Client: A methionine sits amid the helical site on this target, a DUF465 domain-containing protein from Pseudomonadota. The binder is a 119-residue nanobody.

Target sequence: MPIDALRWRREAKNQGVLMFPEYRDLIARLQAEGTHKRFLSLYQKHKDLDLQISALKRQDSGTAHVQLDMLKREKLRVKDELYELLRQEAAAS

Starting nanobody: QVQLQESGGGLVQAGGSLRLSCAASGYISSITIMGWYRQAPGKEREFVAAIMRSGSTAYADSVKGRFTISRDNAKNTVYLQMNSLKPEDTAVYYCAALPFRRGRYYDYWGQGTQVTVSS

Modelled complex:
């Protein structure tokens, strides 16, 4: 039983929206197999960006708004890459 | 510890171009954002441009279309190509790096390089 699938589900709900509910089983499989390096890298990058955004908000200075906007845009870009990867993987099976 | 070394400043006529460089050294693996700020005499330091390790960029409105920020990851160097320079671009230009470590950001700044644009 993949522990990471349970953690992924909890993290998606903590964001208030499931990222890709239509690919839930595929995501669980990719995490459990642990061999799809690009998926794992993008998934970890999304989590790291969440952490960085939260940290910058906590440290806040008036000069941080550009950096925060850049991080938020990068997080959206990573999410789009995750979606496209999942779509392609689903089509290949 | 991050060290930033700027170069490429100087005197140029309006309409001219300059290319600034900022080489980062030391503990650089955690740097996620690098950028340029500038400060004209009697004014507050203002944002000019920034680039993420991924290549994503942001620009101040006053420089969009004229300035281009780029990054050479192999050299850990960030460049600011400044075209169509105006006297209003006259300032000391500072390189900044924002490493992210142990859950927080740290700010490192270069010493600055003077850019003077004559009319």
């Amino acid at each position: 039983m993949p522990i990471d699938a349970l953690r992924w589900r909890r993290e998606a709900k903590n964001q208030g929206v499931l990222m890709f509910p239509e690919y839930r089983d595929l995501i669980a499989r990719l995490q459990a197999e642990g061999t799809h390096k690009r998926f794992l890298s993008l998934y970890q990058k999304h989590k790291d960006l969440d952490l960085q955004i939260s940290a910058l908000k906590r440290q806040d200075s008036g000069t941080a708004h550009v950096q925060l906007d850049m991080l938020k845009r990068e997080k959206l870009r990573v999410k789009d890459e995750l979606y496209e990867l999942l779509r392609q993987e689903a089509a290949a099976s | 510890q991050v060290q930033l070394q700027e170069s490429g400043g100087g005197l140029v006529q309006a309409g001219g171009s300059l290319r600034l460089s900022c080489a980062a050294s030391g503990y650089i693996s955690s740097i996620t954002i690098m950028g340029w700020y500038r400060q004209a005499p009697g004014k507050e330091r203002e944002f000019v441009a920034a680039i993420m390790r991924s290549g994503s960029t942001a620009y101040a409105d006053s420089v969009k279309g004229r300035f281009t920020i780029s990054r050479d990851n192999a050299k850990n160097t960030v460049y600011l190509q400044m075209n169509s320079l105006k006297p209003e671009d006259t300032a000391v230009y500072y390189c900044a790096a924002l490493p992210f470590r142990r859950g927080r950001y740290y700010d490192y700044w270069g010493q600055g390089t003077q850019v003077t644009v004559s009319s």

Consultant: That is target Met70, and the nanobody's Ala50, Met52 and Ala58 rest against it. Numbering runs sequentially along each chain, not by an antibody scheme. Every structure and shift in binding here is a computed prediction, unconfirmed by measurement. Each candidate makes changes to the best nanobody so far, which we call the template.

Client: In what direction, if any, would A50W move binding?

Consultant: Downward, by prediction. Ala50 in CDR2 lies against target Met70, and with tryptophan the nanobody cannot be placed reliably. The large ring probably lacks room.

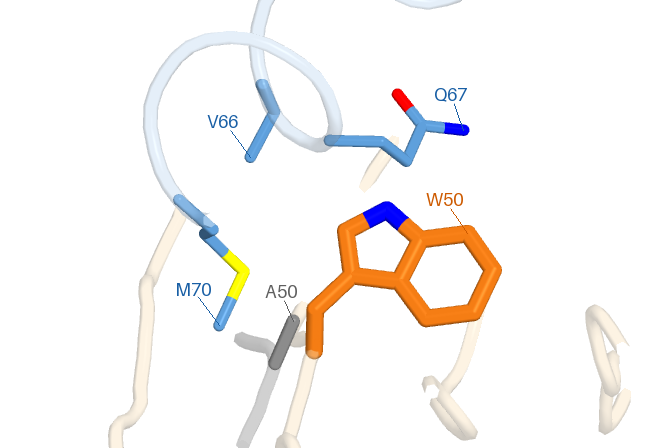
A50W beside target Val66, Gln67 and Met70, with the old side chain gray, the new one orange and target residues blue. Only one of the repeated predictions is pictured each time, with dashes for its possible hydrogen bonds; some don't hold up in repeat predictions, and the text doesn't count them.

Client: How does a candidate with L98I and F100N compare with the template?

Consultant: It is predicted to bind more weakly. In CDR3, Leu98 meets target Gln67, while Phe100 covers target Leu51, Gln52 and Ala55. The candidate's pose is uncertain. A small amide may cover that patch poorly, but neither change is isolated.

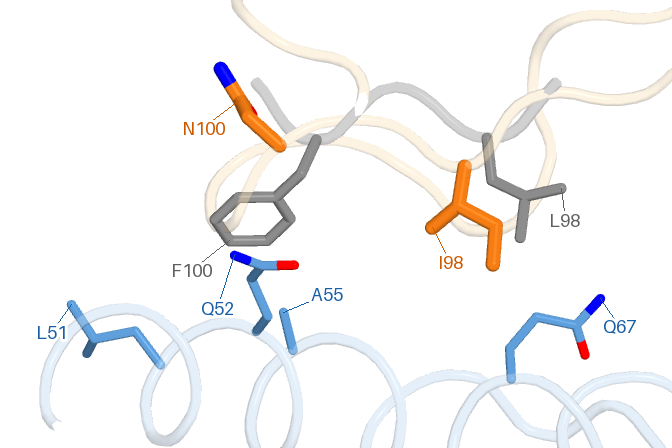
F100N and L98I with target Leu51, Gln52, Ala55 and Gln67.

Client: Do S54P and G103S improve or worsen binding?

Consultant: Neither; they look neutral in the model, so the template stays. In CDR2, Ser54 and Ser56 lose their hydrogen bonds to target Glu74. Binder Arg53 gains a salt bridge to it, perhaps compensating, though it also nears the like charge of target Lys45. CDR3 position 103 remains peripheral.

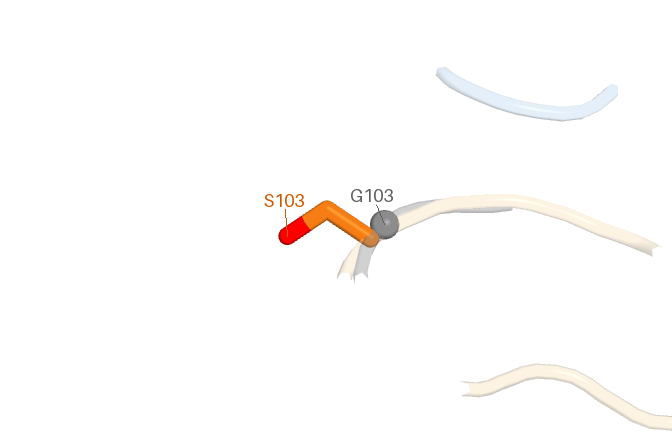
G103S, with no target residue near enough to draw.

Client: Which way would A58D move binding?

Consultant: Downward, the prediction says. Ala58 in CDR2 touches target Met70, and aspartate leaves no dependable pose. Burying a charge against methionine is a plausible cost.

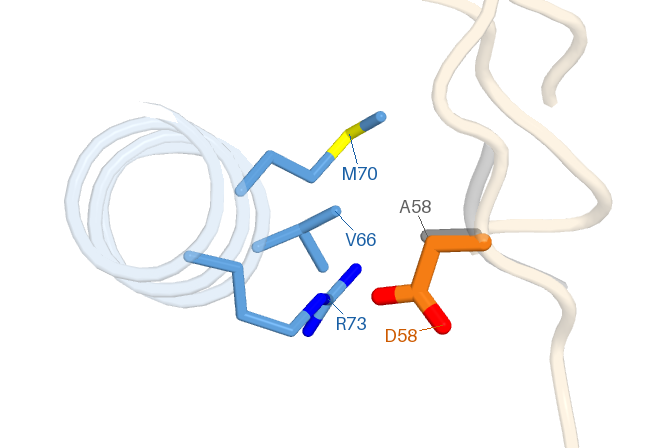
A58D with target Val66, Met70 and Arg73.

Client: Describe how the candidate with I51L and R104Y binds.

Consultant: About as the template does, in the model, so it is not kept. CDR2 position 51 only grazes target Met70 either way. Tyr104 in CDR3 meets target Gln59 more fully than arginine, while binder Thr57 loses its backbone hydrogen bond to target Arg73.

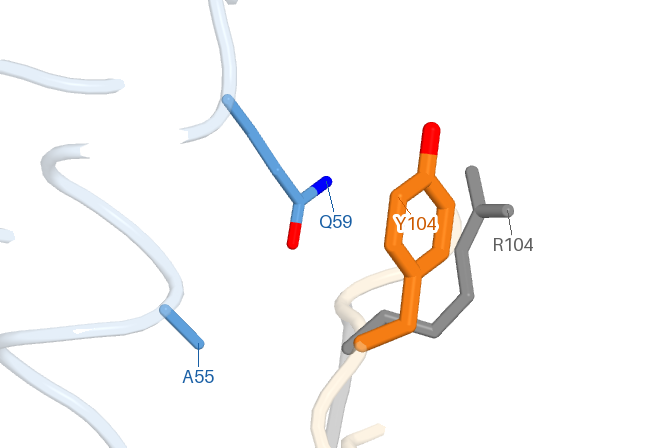
R104Y with target Ala55 and Gln59.

Client: Do T32V and A50R help or hurt?

Consultant: They worsen predicted binding greatly. Thr32 in CDR1 hardly reaches target Gln52, whereas Ala50 sits directly on target Met70. No reliable pose emerges. Crowding at binder position 50 would fit both arginine and tryptophan, although T32V may contribute.

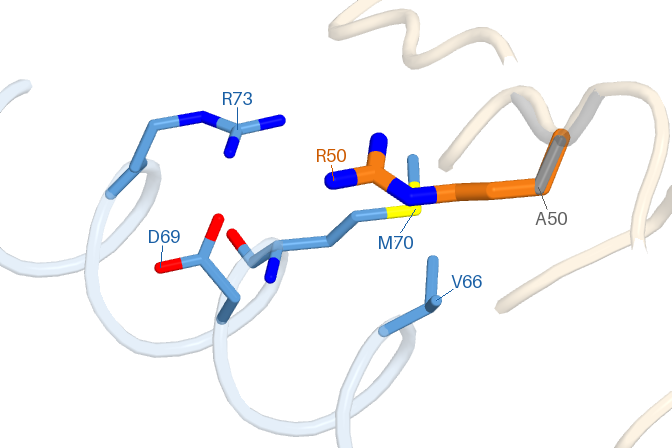
A50R, laid onto the earlier design's pose, with target Val66, Asp69, Met70 and Arg73.

Client: In what direction does L98F take binding?

Consultant: Upward, by prediction, and this becomes the template. Like leucine, Phe98 lies against target Gln67, although framework Tyr37 loses its hydrogen bond to that residue. A flat ring may cover the amide better, but the contacts alone do not explain the gain.

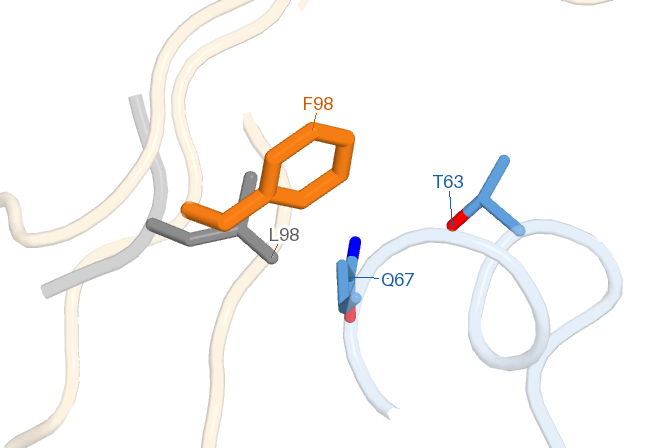
L98F with target Thr63 and Gln67.

Client: How does F100Y compare with this template?

Consultant: It is expected to bind about equally, and is not adopted. Tyrosine keeps contact with target Gln52 and loses target Ala55. Retaining the aromatic ring may be enough.

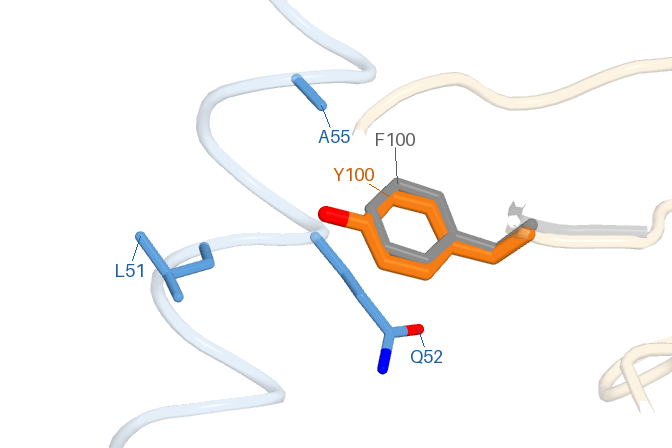
F100Y with target Leu51, Gln52 and Ala55.

Client: Can you tell me whether S56T, F98S and F100Y together improve or worsen binding?

Consultant: They worsen it in the model. Binder Thr56 keeps serine's hydrogen bond to target Glu74 but not to Arg77. Ser98 hydrogen-bonds to target Gln67 instead of covering it, and binder Asp107 gains a bond to target Thr63. Since F100Y alone is neutral, suspicion falls on the other two changes.

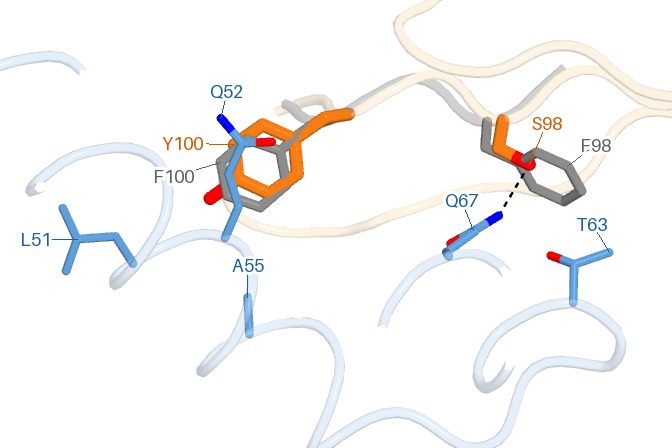
F100Y and F98S with target Gln52, Ala55, Thr63 and Gln67.

Client: Where would M52T, F98Y and Y105T move binding?

Consultant: Predicted binding stays put, as does the template. Thr52 in CDR2 keeps target Met70 but loses Glu74. Thr105 in CDR3 keeps target Leu56 and Gln59 but loses Gln52 and Leu71. Gains may offset this: binder Tyr98 adds target Thr63, Thr32 bonds to target Gln52, and Ile33 meets target Met70 and Leu71.

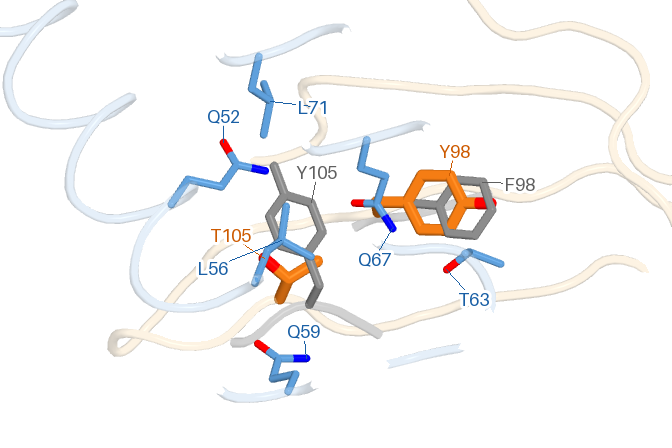
Y105T and F98Y with target Gln52, Leu56, Gln59, Thr63, Gln67 and Leu71.

Client: Describe the candidate with S56G and F98L.

Consultant: Its computed binding is weaker. Glycine gives up Ser56's hydrogen bonds to target Glu74 and Arg77. Leu98 still meets target Gln67, and binder Tyr37 regains its bond there, but this undoes a favorable change, so glycine need not be the cause.

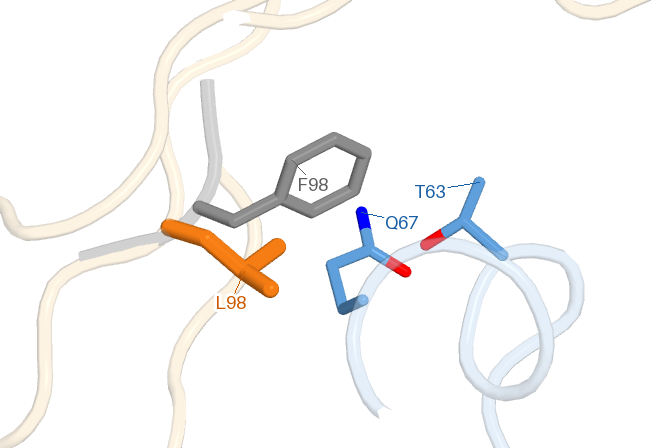
F98L with target Thr63 and Gln67.

Client: Is binding better or worse with T32N, R104N and Y105P?

Consultant: Worse, by prediction. Binder Tyr105 spans target Gln52, Leu56 and Leu71, and its backbone bonds to target Gln59. Proline, with no aromatic ring or backbone NH, loses these contacts. That seems the likeliest cause, since binder Asn32 gains a hydrogen bond to target Gln52 and position 104 remains marginal.

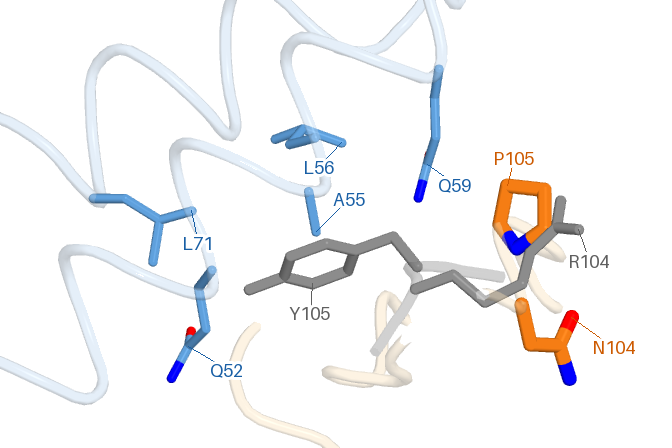
Y105P and R104N with target Gln52, Leu56, Gln59 and Leu71.

Client: Which way do I33T and A58G shift binding?

Consultant: Downward in the model. Thr33 in CDR1 largely loses isoleucine's contact with target Gln67, and binder Gly58 only skims target Met70. Both remove nonpolar surface. New contacts, from the Gly103 backbone to target Arg58 and from Tyr105 to target Gln67, apparently do not compensate.

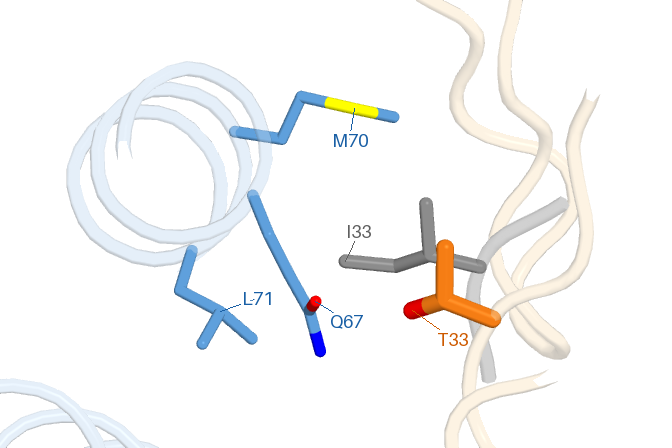
I33T with target Gln67, Met70 and Leu71.

Client: How does a candidate with S56I and Y105F bind?

Consultant: More tightly, by prediction, and it becomes the template. Binder Ile56 trades serine's hydrogen bonds for packing against target Arg73 and Glu74, whose charged tips sit on nonpolar stems. Phe105 loses the hydrogen bond to target Gln52 but keeps tyrosine's other contacts. Better packing plausibly outweighs the lost bonds, though the credit cannot be divided.

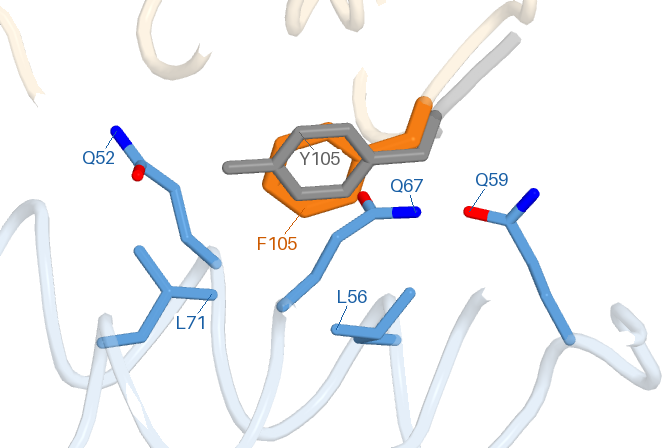
Y105F with target Gln52, Leu56, Gln59 and Leu71.

Client: Do T57S and A58G improve or worsen binding?

Consultant: They worsen predicted binding. CDR2 position 57 keeps its backbone bond to target Arg73, but glycine removes the methyl group resting on target Met70. Binder Phe98 and Trp109 also lose contact with target Thr63. Either loss could matter.

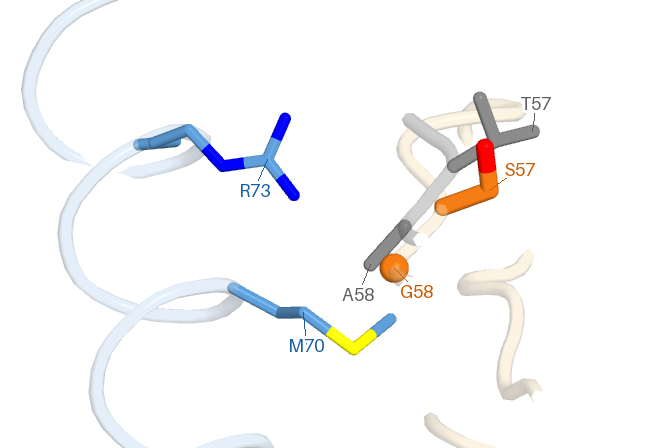
T57S and A58G with target Met70 and Arg73.

Client: In what direction would F100E move binding?

Consultant: Downward, as computed. Glutamate still touches target Gln52 but loses Ala55. Tyrosine loses that contact harmlessly, so the charge or the missing ring is the likelier problem.

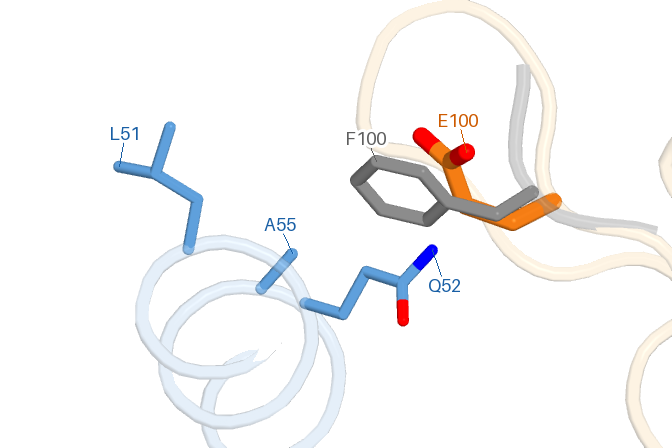
F100E with target Leu51, Gln52 and Ala55.

Client: How does I56T with F100L compare with the template?

Consultant: It is predicted to bind far more weakly. Binder Thr56 replaces isoleucine's packing with hydrogen bonds to target Glu74 and Arg77. Leu100 loses target Ala55, and Phe105 loses target Leu71. Added hydrogen bonds seem a poor substitute for packing here, though neither change is tested alone.

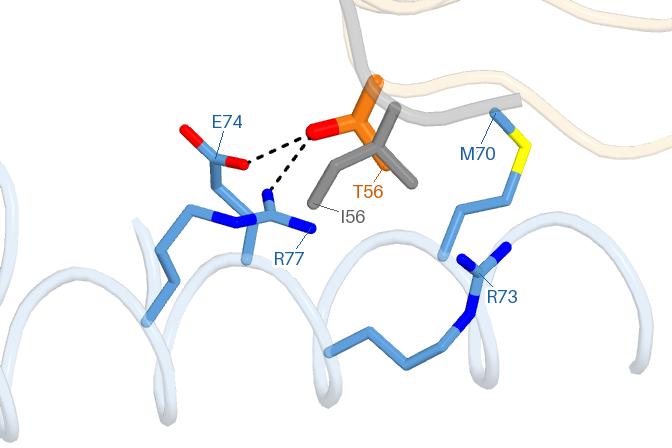
I56T with target Met70, Arg73, Glu74 and Arg77.

Client: Do T32S, A58G and F98K help or hurt?

Consultant: They improve predicted binding, and all three enter the template. Binder Ser32 gains a hydrogen bond to target Gln52. Lys98 leaves target Thr63 and Gln67, while framework Tyr37 and Phe47 take up Gln67. Gly58 loosens contact with target Met70, which binder Ile56 now reaches. Neighbors seem to fill the gaps, perhaps explaining why A58G fares differently in this combination.

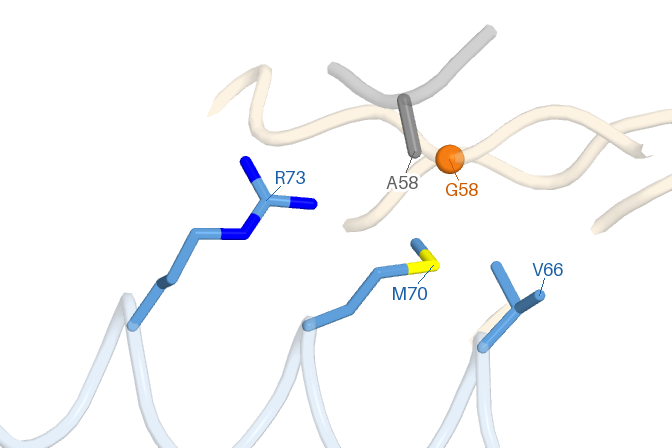
A58G with target Val66, Met70 and Arg73.

Client: Which way, if any, would T57Y move binding?

Consultant: Neither way in the model, so the template stands. Binder position 57 bonds to target Arg73 through its backbone, which either residue can supply.

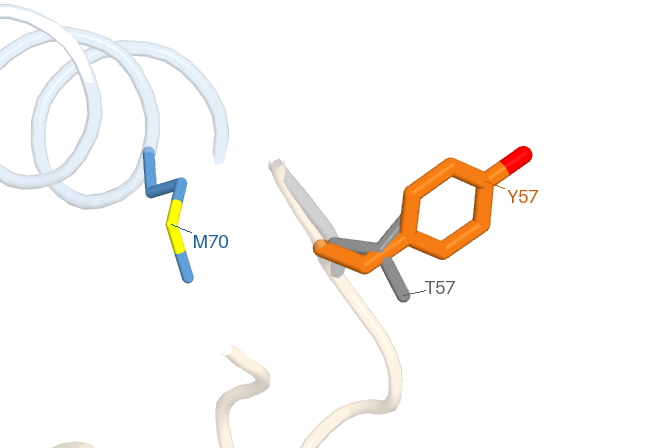
T57Y with target Met70.

Client: Which design comes out best overall?

Consultant: The one carrying T32S, S56I, A58G, L98K and Y105F. It is predicted to bind far better than the start, with a confidently modelled interface.

Final sequence: QVQLQESGGGLVQAGGSLRLSCAASGYISSISIMGWYRQAPGKEREFVAAIMRSGITGYADSVKGRFTISRDNAKNTVYLQMNSLKPEDTAVYYCAAKPFRRGRFYDYWGQGTQVTVSS

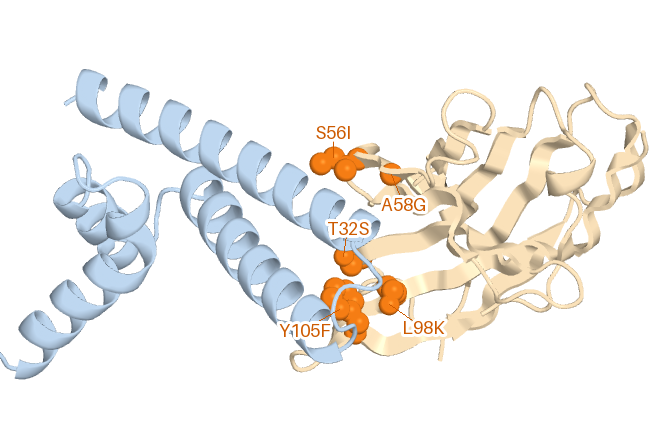
The final complex, with the target pale blue, the binder pale orange and side chains differing from the start as orange spheres.

Client: What does this target want from a binder?

Consultant: The predictions favor close, uncharged packing around target Met70: a small residue at binder position 50, Met52 alongside, and isoleucine at 56 reaching target Arg73, Glu74 and Arg77. Binder position 58 suits alanine, with glycine favored only alongside T32S and F98K. In CDR3, they favor an aromatic ring at 100 over target Gln52, and a residue at 105 that meets target Leu56 and keeps the backbone bond to target Gln59, as phenylalanine does.

Target Gln67 appears to need cover, from binder Ile33 together with either Phe98 or framework Tyr37 and Phe47. Binder Ser32, Ser54 and the backbones of Thr57 and Gly103 add hydrogen bonds. The predictions argue against bulk at binder position 50, negative charge at 58 or 100 and, less certainly, proline at 105 or giving up the packing at 56 for hydrogen bonds.